# Substitutions in a minibinder against an archaeal ArsR family regulator

The target is an archaeal transcriptional regulator of the ArsR family, possibly a single domain of it. Its site combines an exposed strand edge with neighboring helices, offering hydrophobic surface bordered by charged residues.

Target sequence: MIKIVDESYAWDVLHHLSDPYSVRILRATLHRPLDAITLSNTLGIPIAVCYRRLRELERLGLIEAVGRKLTQKGKWITLYKARIKNATVVMKEGKLYLRISFRWGQEEELEVE

Starting binder, 72 residues: MSKKEKKKFKKIKKLFAKAYEVWGPDDFGVNTKDYFEVTFNLDNEPGINPYIELIRELLEELKKLKKKKKKQ

The predicted pose of the binder on its target:
């Protein structure tokens, strides 16, 4: 389904930018990497929800795994850091776009409508 | 149809014009007759989250535009 692929990604990004849990996770990991347990405790997000949001945000490229740390239980746990710095909704030339700006200065522009 | 594309975004432009009063120039880009942009900066969240509400309203308007296209 050709018309759904690009629209689906842009809409998924907008959906998560309208989700308070996703936004809080992105803000908390913007300047330093954090694991899901720390995010859950610090932000008051149930741990299962936190893992689910991290998986979706990683699939969309909005957050990335940047390392691991060893817990007191001897398990390795992943550290995440937000890739996105800001998002811009743009209307130009009769079309609507979503521009994603990444921490390192790269931008992507996605047609929404 | 291309002439009517500017009219279909009229409600979205009004939505973003109202957001300008909430966020001010530091969070706004450009707003002209044929161009509009609004930036959500993760570092500059207000005490409440009006940009989250703005994005939710945007999604609702986009859903309406998609339904109109399906009805032809």
């Amino acid at each position: 389904m050709i018309k759904i692929v690009d629209e689906s990604y842009a809409w998924d990004v907008l959906h998560h930018l309208s989700d308070p849990y996703s936004v809080r996770i992105l803000r908390a990991t913007l300047h330093r990497p954090l694991d899901a347990i720390t995010l859950s405790n610090t932000l008051g997000i149930p741990i299962a929800v936190c893992y689910r949001r991290l998986r979706e945000l990683e699939r969309l490229g909005l957050i990335e795994a940047v390392g691991r740390k060893l817990t007191q239980k001897g398990k390795w746990i992943t550290l995440y850091k937000a890739r996105i710095k800001n998002a811009t909704v743009v209307m130009k030339e009769g079309k609507l776009y979503l521009r994603i700006s990444f921490r390192w200065g790269q931008e992507e522009e996605l047609e929404v409508e | 149809m291309s002439k009517k594309e500017k009219k279909k975004f009229k409600k979205i432009k009004k939505l973003f014009a109202k957001a300008y009063e909430v966020w001010g120039p530091d969070d706004f880009g450009v707003n002209t007759k044929d161009y509009f942009e609004v930036t959500f900066n993760l570092d500059n969240e207000p005490g409440i989250n009006p940009y989250i509400e703005l994005i939710r309203e945007l999604l609702e308007e986009l859903k309406k535009l998609k339904k109109k296209k399906k009805k032809q």

The binder pairs its strand with target residues K85 to M91 and lays two helices alongside. All structures and binding outcomes here come from computation, and none has been measured.

## Y35Q and K66A

Binder loop residue Y35 rests on target V90 and K92, while K66, in the second helix, forms a salt bridge with target E7. Replacing both is predicted to diminish binding sharply. No reliable pose emerges, so the two losses cannot be weighed separately, and the starting design stays.

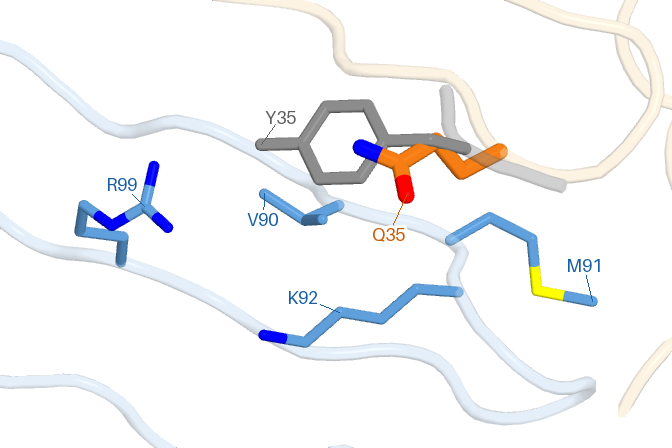
Y35Q near target V90 and K92, with the old side chain gray, the new one orange and target residues blue. Throughout, dashed lines are the polar contacts of just the one model drawn; the text goes by what most predictions agree on, which may be fewer bonds.

## N41H and D43M

Binder strand residue N41 grazes target K85 and N86, and loop residue D43 hydrogen-bonds to target H31. The pair is predicted to be tolerated, without gain, and is not kept. H41 meets target N86, and M43 lies against target R27, L30 and H31, perhaps offsetting the lost hydrogen bond.

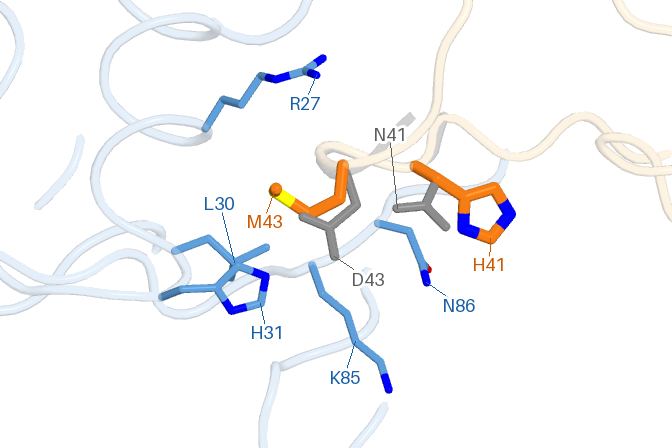
N41H and D43M with target R27, L30, H31 and N86.

## D43E

This substitution lengthens the binder's acidic partner for target H31. The modelled interaction is essentially unchanged, so D43 stays. Glutamate keeps the hydrogen bond and reaches target L30, suggesting that either length fits.

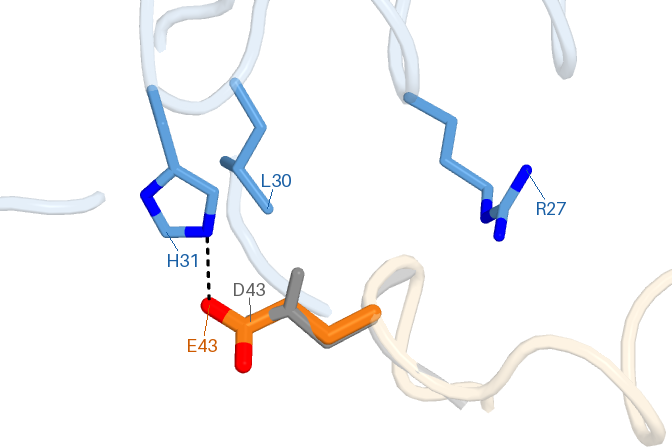
D43E beside target R27, L30 and H31.

## F36S and Y51F

Binder strand residue F36 both packs against target M91 and pairs with its backbone; Y51, in the second helix, has no steady contact. The mutant outperforms the start in silico and becomes the best design so far. S36 retains the backbone bond, F51 brushes target L17, and binder I12 and F16 now reach M91. Serine may make room for the first helix, though either substitution could be responsible.

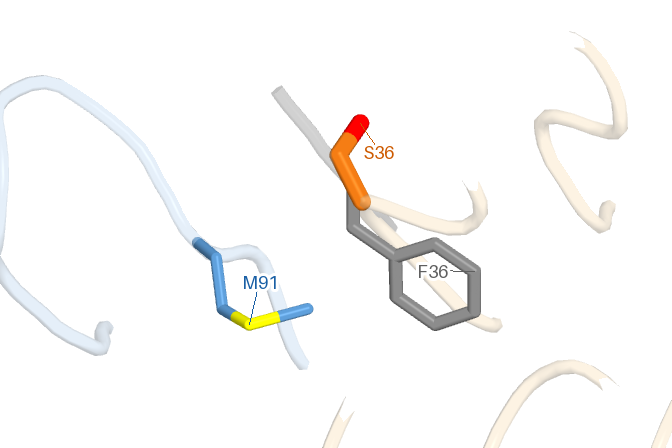
F36S next to target M91.

## I55H

In the binder's second helix, I55 sits against target L14, L17 and S18. Histidine is predicted to be severely damaging and is discarded. The mutant has no dependable pose, probably because a polar ring suits this largely hydrophobic patch poorly.

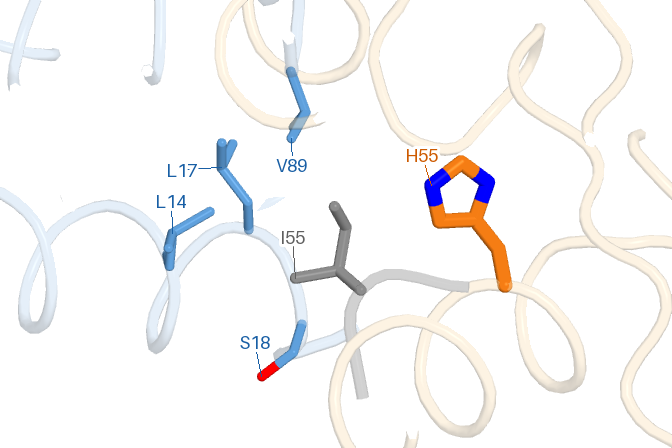
I55H, laid onto the earlier design's pose, with target L14, L17 and S18.

## S36V and L59G

Binder S36 pairs with the target M91 backbone, and L59, in the second helix, covers target W11, L14 and H15. The combination is computed to be highly unfavorable and is dropped. No convincing complex forms. Glycine plausibly removes packing and loosens the helix, but valine may contribute.

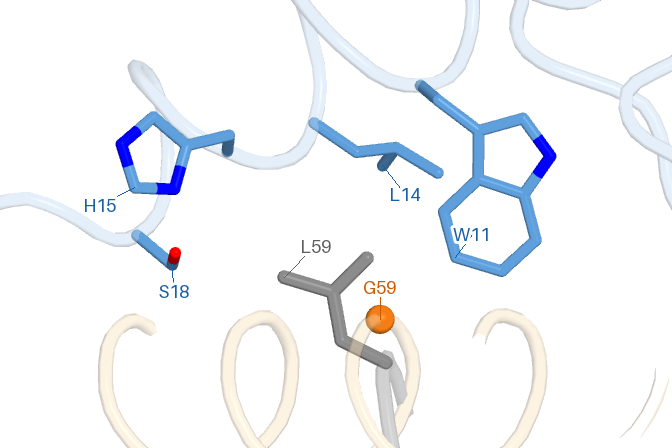
L59G facing target W11, L14 and H15.

## N44Q and K66E

The backbone of binder loop residue N44 bonds to target R27, and binder K66 pairs with target E7. The modelled interaction gets much weaker, and neither substitution is kept. Q44 preserves its bond, whereas E66 loses the salt bridge and lies on target W11. Repulsion from E7 is a plausible cause.

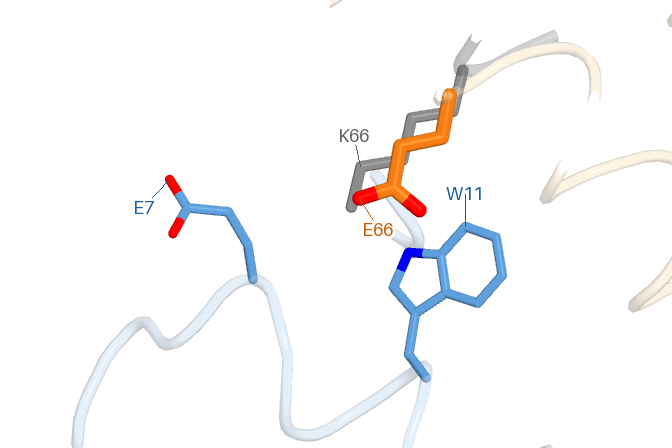
K66E with target E7 and W11.

## K13E and D43E

K13, in the binder's first helix, touches target M91; binder D43 contacts target L30 and hydrogen-bonds to H31. This mutant underperforms in silico and is set aside. Both positions keep their packing, but the hydrogen bond disappears. Since D43E alone is neutral in the starting design, suspicion falls on the charge reversal.

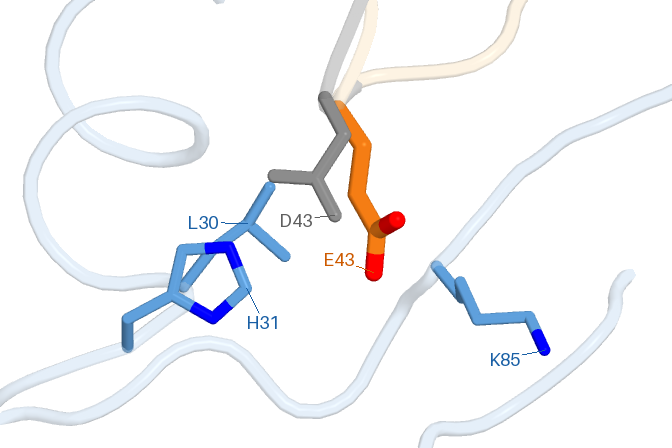
D43E near target L30, H31 and K85.

## D43N and K66Y

These substitutions remove the binder charges facing target H31 and E7. They are predicted to diminish binding greatly and are rejected. N43 still bonds to H31, while Y66 leans on target W11 without a salt bridge. All three mutants lacking K66 fare badly, which suggests that lysine matters, although none isolates it.

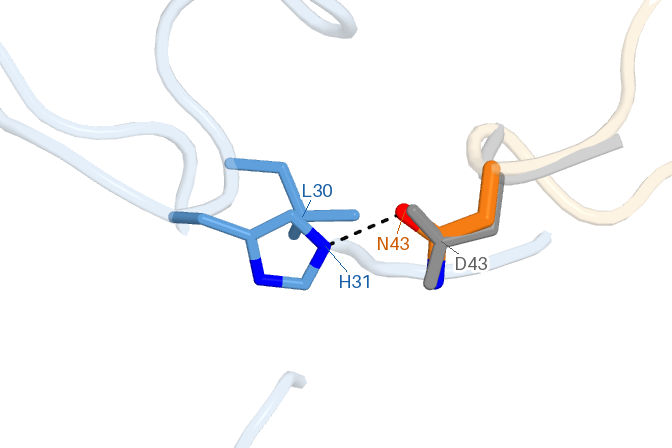
D43N beside target L30 and H31.

## K8L and S36F

K8, in the binder's first helix, forms a salt bridge with target E113, and binder S36 pairs with target M91. The change is computed to be unfavorable and is not retained. L8 makes no lasting contact, and the restored F36 takes the place of binder I12 and F16 on M91. Either the lost charge pair or this repacking could explain the result.

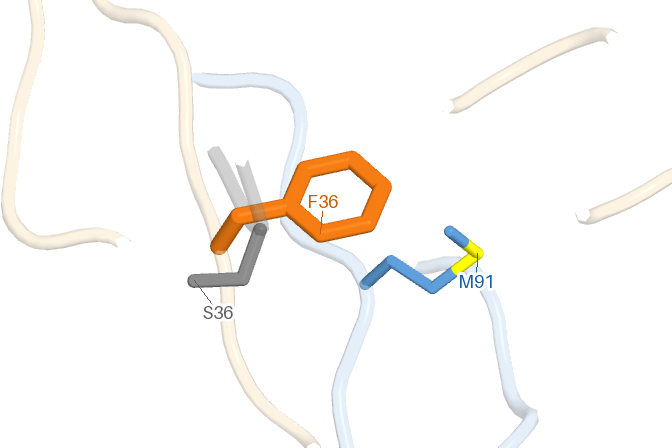
S36F against target M91.

## E5G and V38S

E5, in the binder's first helix, touches target G94, while strand residue V38 pairs with the target V89 backbone. The modelled interaction gets weaker, so both originals stay. G5 loses contact and S38 keeps the pairing. Glycine may fray the helix, and serine favors strands less than valine does.

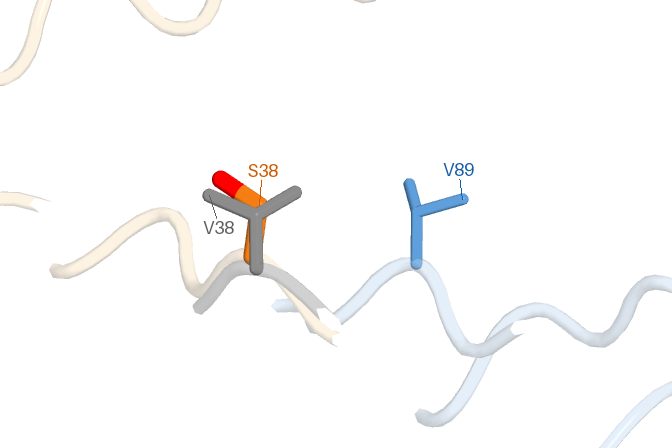
V38S opposite target V89.

## L62F and L65Y

In the binder's second helix, L62 nestles among target W11, L96, V112 and E113, and binder L65 also touches E113. The aromatic pair is predicted to be damaging and is dropped. F62 loses target L96 and Y65 has no stable partner, hinting that rings fit this corner less well.

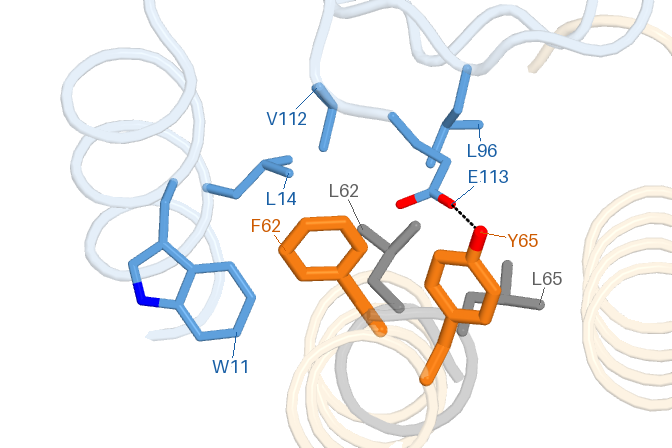
L62F and L65Y with target W11, L96, V112 and E113.

## F40L

Binder strand residue F40 shares a backbone hydrogen bond with target A87. Leucine is predicted to boost binding and joins S36 and F51 in the best design so far. The bond persists and no new contact explains the gain; a smaller hydrophobic side chain may simply fit more easily.

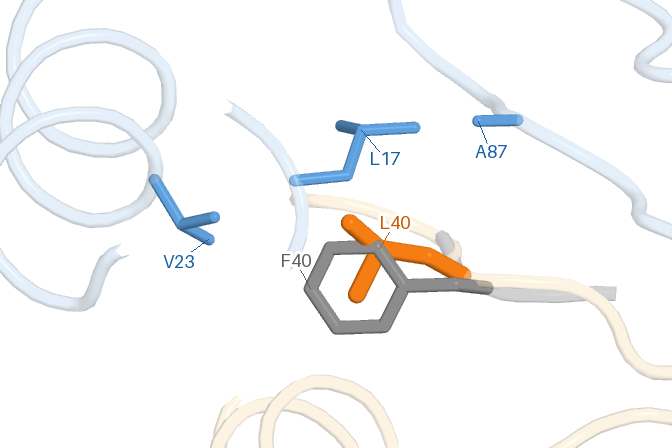
F40L among target L17, V23 and A87.

## F9M and L40Y

F9, in the binder's first helix, covers target M91, G94 and K95, and binder L40 pairs with target A87. The mutant underperforms badly in silico and is discarded. M9 loses G94, Y40 reaches target V23, and binder E45 and N49 lose their polar links to target R24. The bulky, more polar tyrosine may disturb its surroundings, but methionine could share the blame.

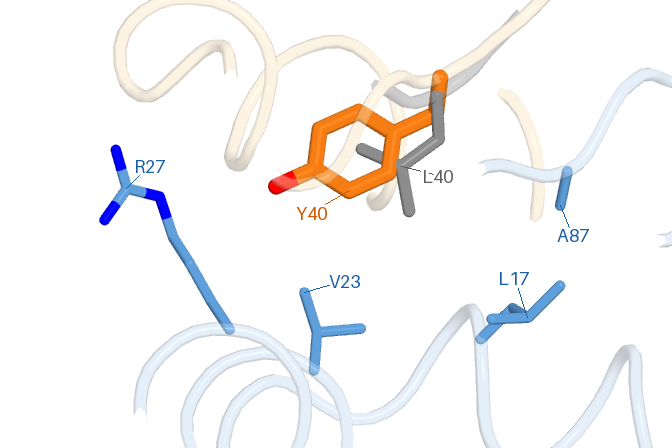
L40Y with target L17, V23, R27 and A87.

## L42Y and R56N

Binder loop residue L42 tucks against target L26, R27, I84 and K85. R56, in the binder's second helix, touches target P20 and bonds to the S18 backbone. The pair is computed to be unfavorable and is not kept. Y42 retains its backbone bonds but shifts its packing toward target V23 and N86, while N56 keeps only a bond to S18. Crowding by the ring or asparagine's shorter reach may be responsible.

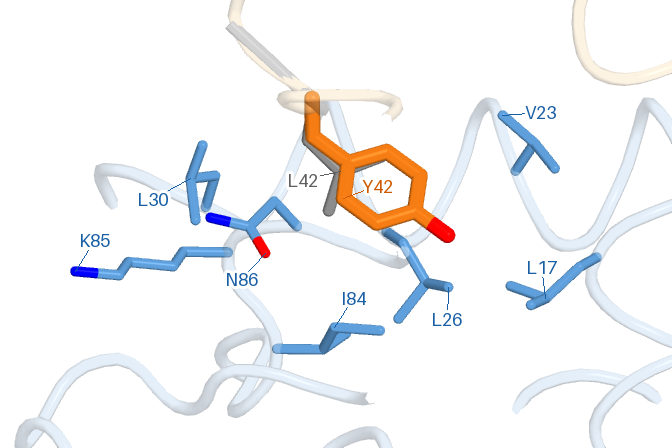
L42Y among target V23, L26, I84, K85 and N86.

## V38A and L54F

Binder V38 pairs with target V89, while L54, in the second helix, makes no consistent contact. Together the substitutions are predicted to be advantageous, and both are carried forward. A38 keeps the backbone bond, F54 reaches V89, and binder F16 gains target L96. Alanine may leave room for the ring while staying nonpolar, unlike the earlier serine, though neither substitution is tested alone.

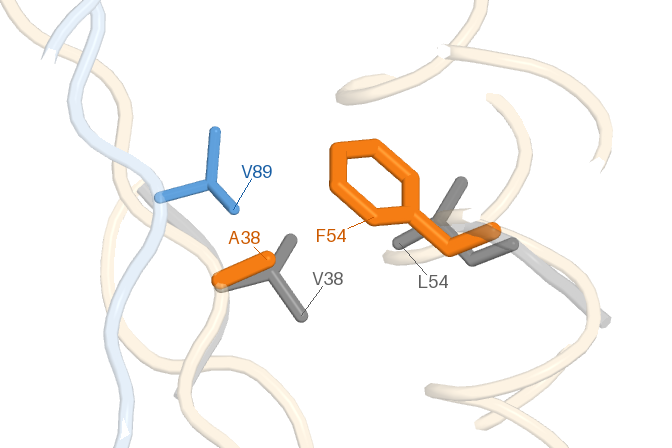
V38A and L54F around target V89.

## I52G

I52, in the binder's second helix, lies across target S18, P20 and V23. Glycine is predicted to diminish binding, so isoleucine stays. G52 only skims target L17 and S18, and binder I48 loses V23. Lost hydrophobic packing and a more flexible helix are likely causes.

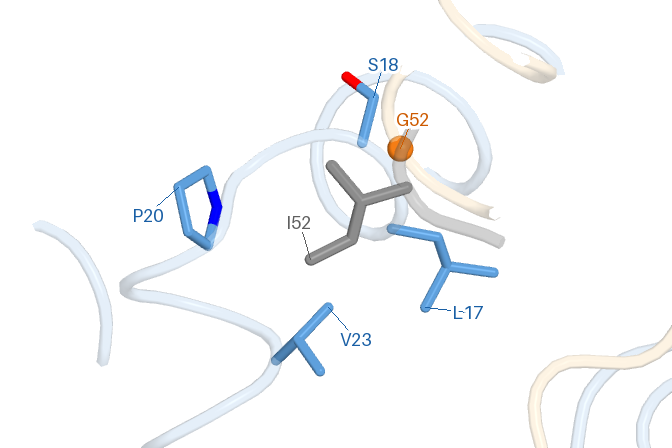
I52G facing target S18, P20 and V23.

## F9M and I48E

Binder F9 now touches target M91, G94, K95 and E113, and I48, early in the second helix, meets target V23. The modelled interaction gets weaker, and the mutant is dropped. M9 holds only M91 and E48 has no steady contact, so reduced packing at either site may be the reason.

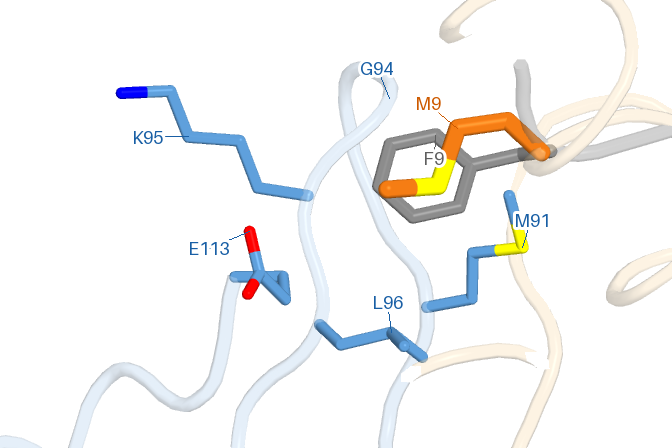
F9M with target M91, G94, K95 and E113.

## D43E alongside S36, A38, L40, F51 and F54

Binder D43 still touches and hydrogen-bonds to target H31. Glutamate is computed to be neutral and is not adopted. It keeps those contacts and adds target L30 and a backbone bond to target R27, so extra contacts need not improve a prediction.

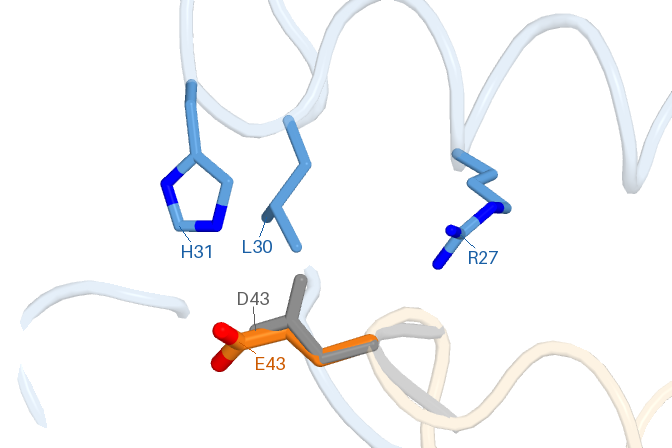
D43E with target R27, L30 and H31.

## What this target wants from a binder

The best design overall carries F36S, V38A, F40L, Y51F and L54F. It far outperforms the start in silico, with a confidently modelled interface.

Final sequence: MSKKEKKKFKKIKKLFAKAYEVWGPDDFGVNTKDYSEATLNLDNEPGINPFIEFIRELLEELKKLKKKKKKQ

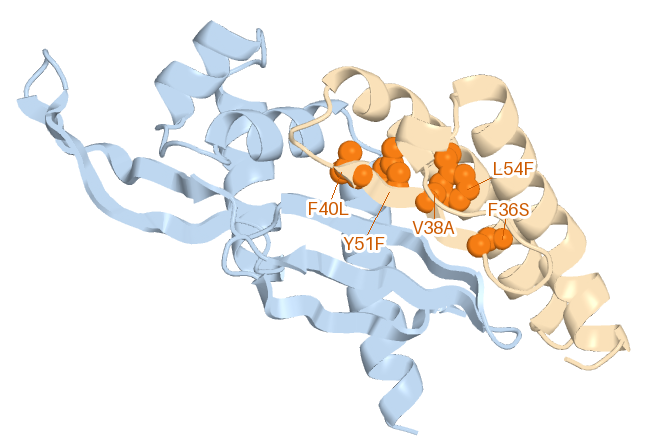
The final complex, with the target pale blue, the binder pale orange and substituted side chains as orange spheres.

The predictions favor backbone pairing from binder positions 36, 38, 40 and 42 to target M91, V89, A87 and K85. Modest side chains suit this stretch: serine at 36 (with F51), alanine at 38 (with F54), and leucine at 40 and 42.

Around it, they favor hydrophobic coverage, with binder F9 over target M91 and G94, and binder I48, I52, I55, L59 and L62 along the target helices from V23 to W11. Lysines at binder positions 8, 13 and 66 appear worth keeping, although the evidence comes from double mutants, and K66 ends up against target W11 without its salt bridge. Binder position 43 accepts some variation.

The models argue against glycine or polar residues on the second helix's hydrophobic face, charge reversals at binder K13 and K66, and aromatic replacements for the binder's interface leucines.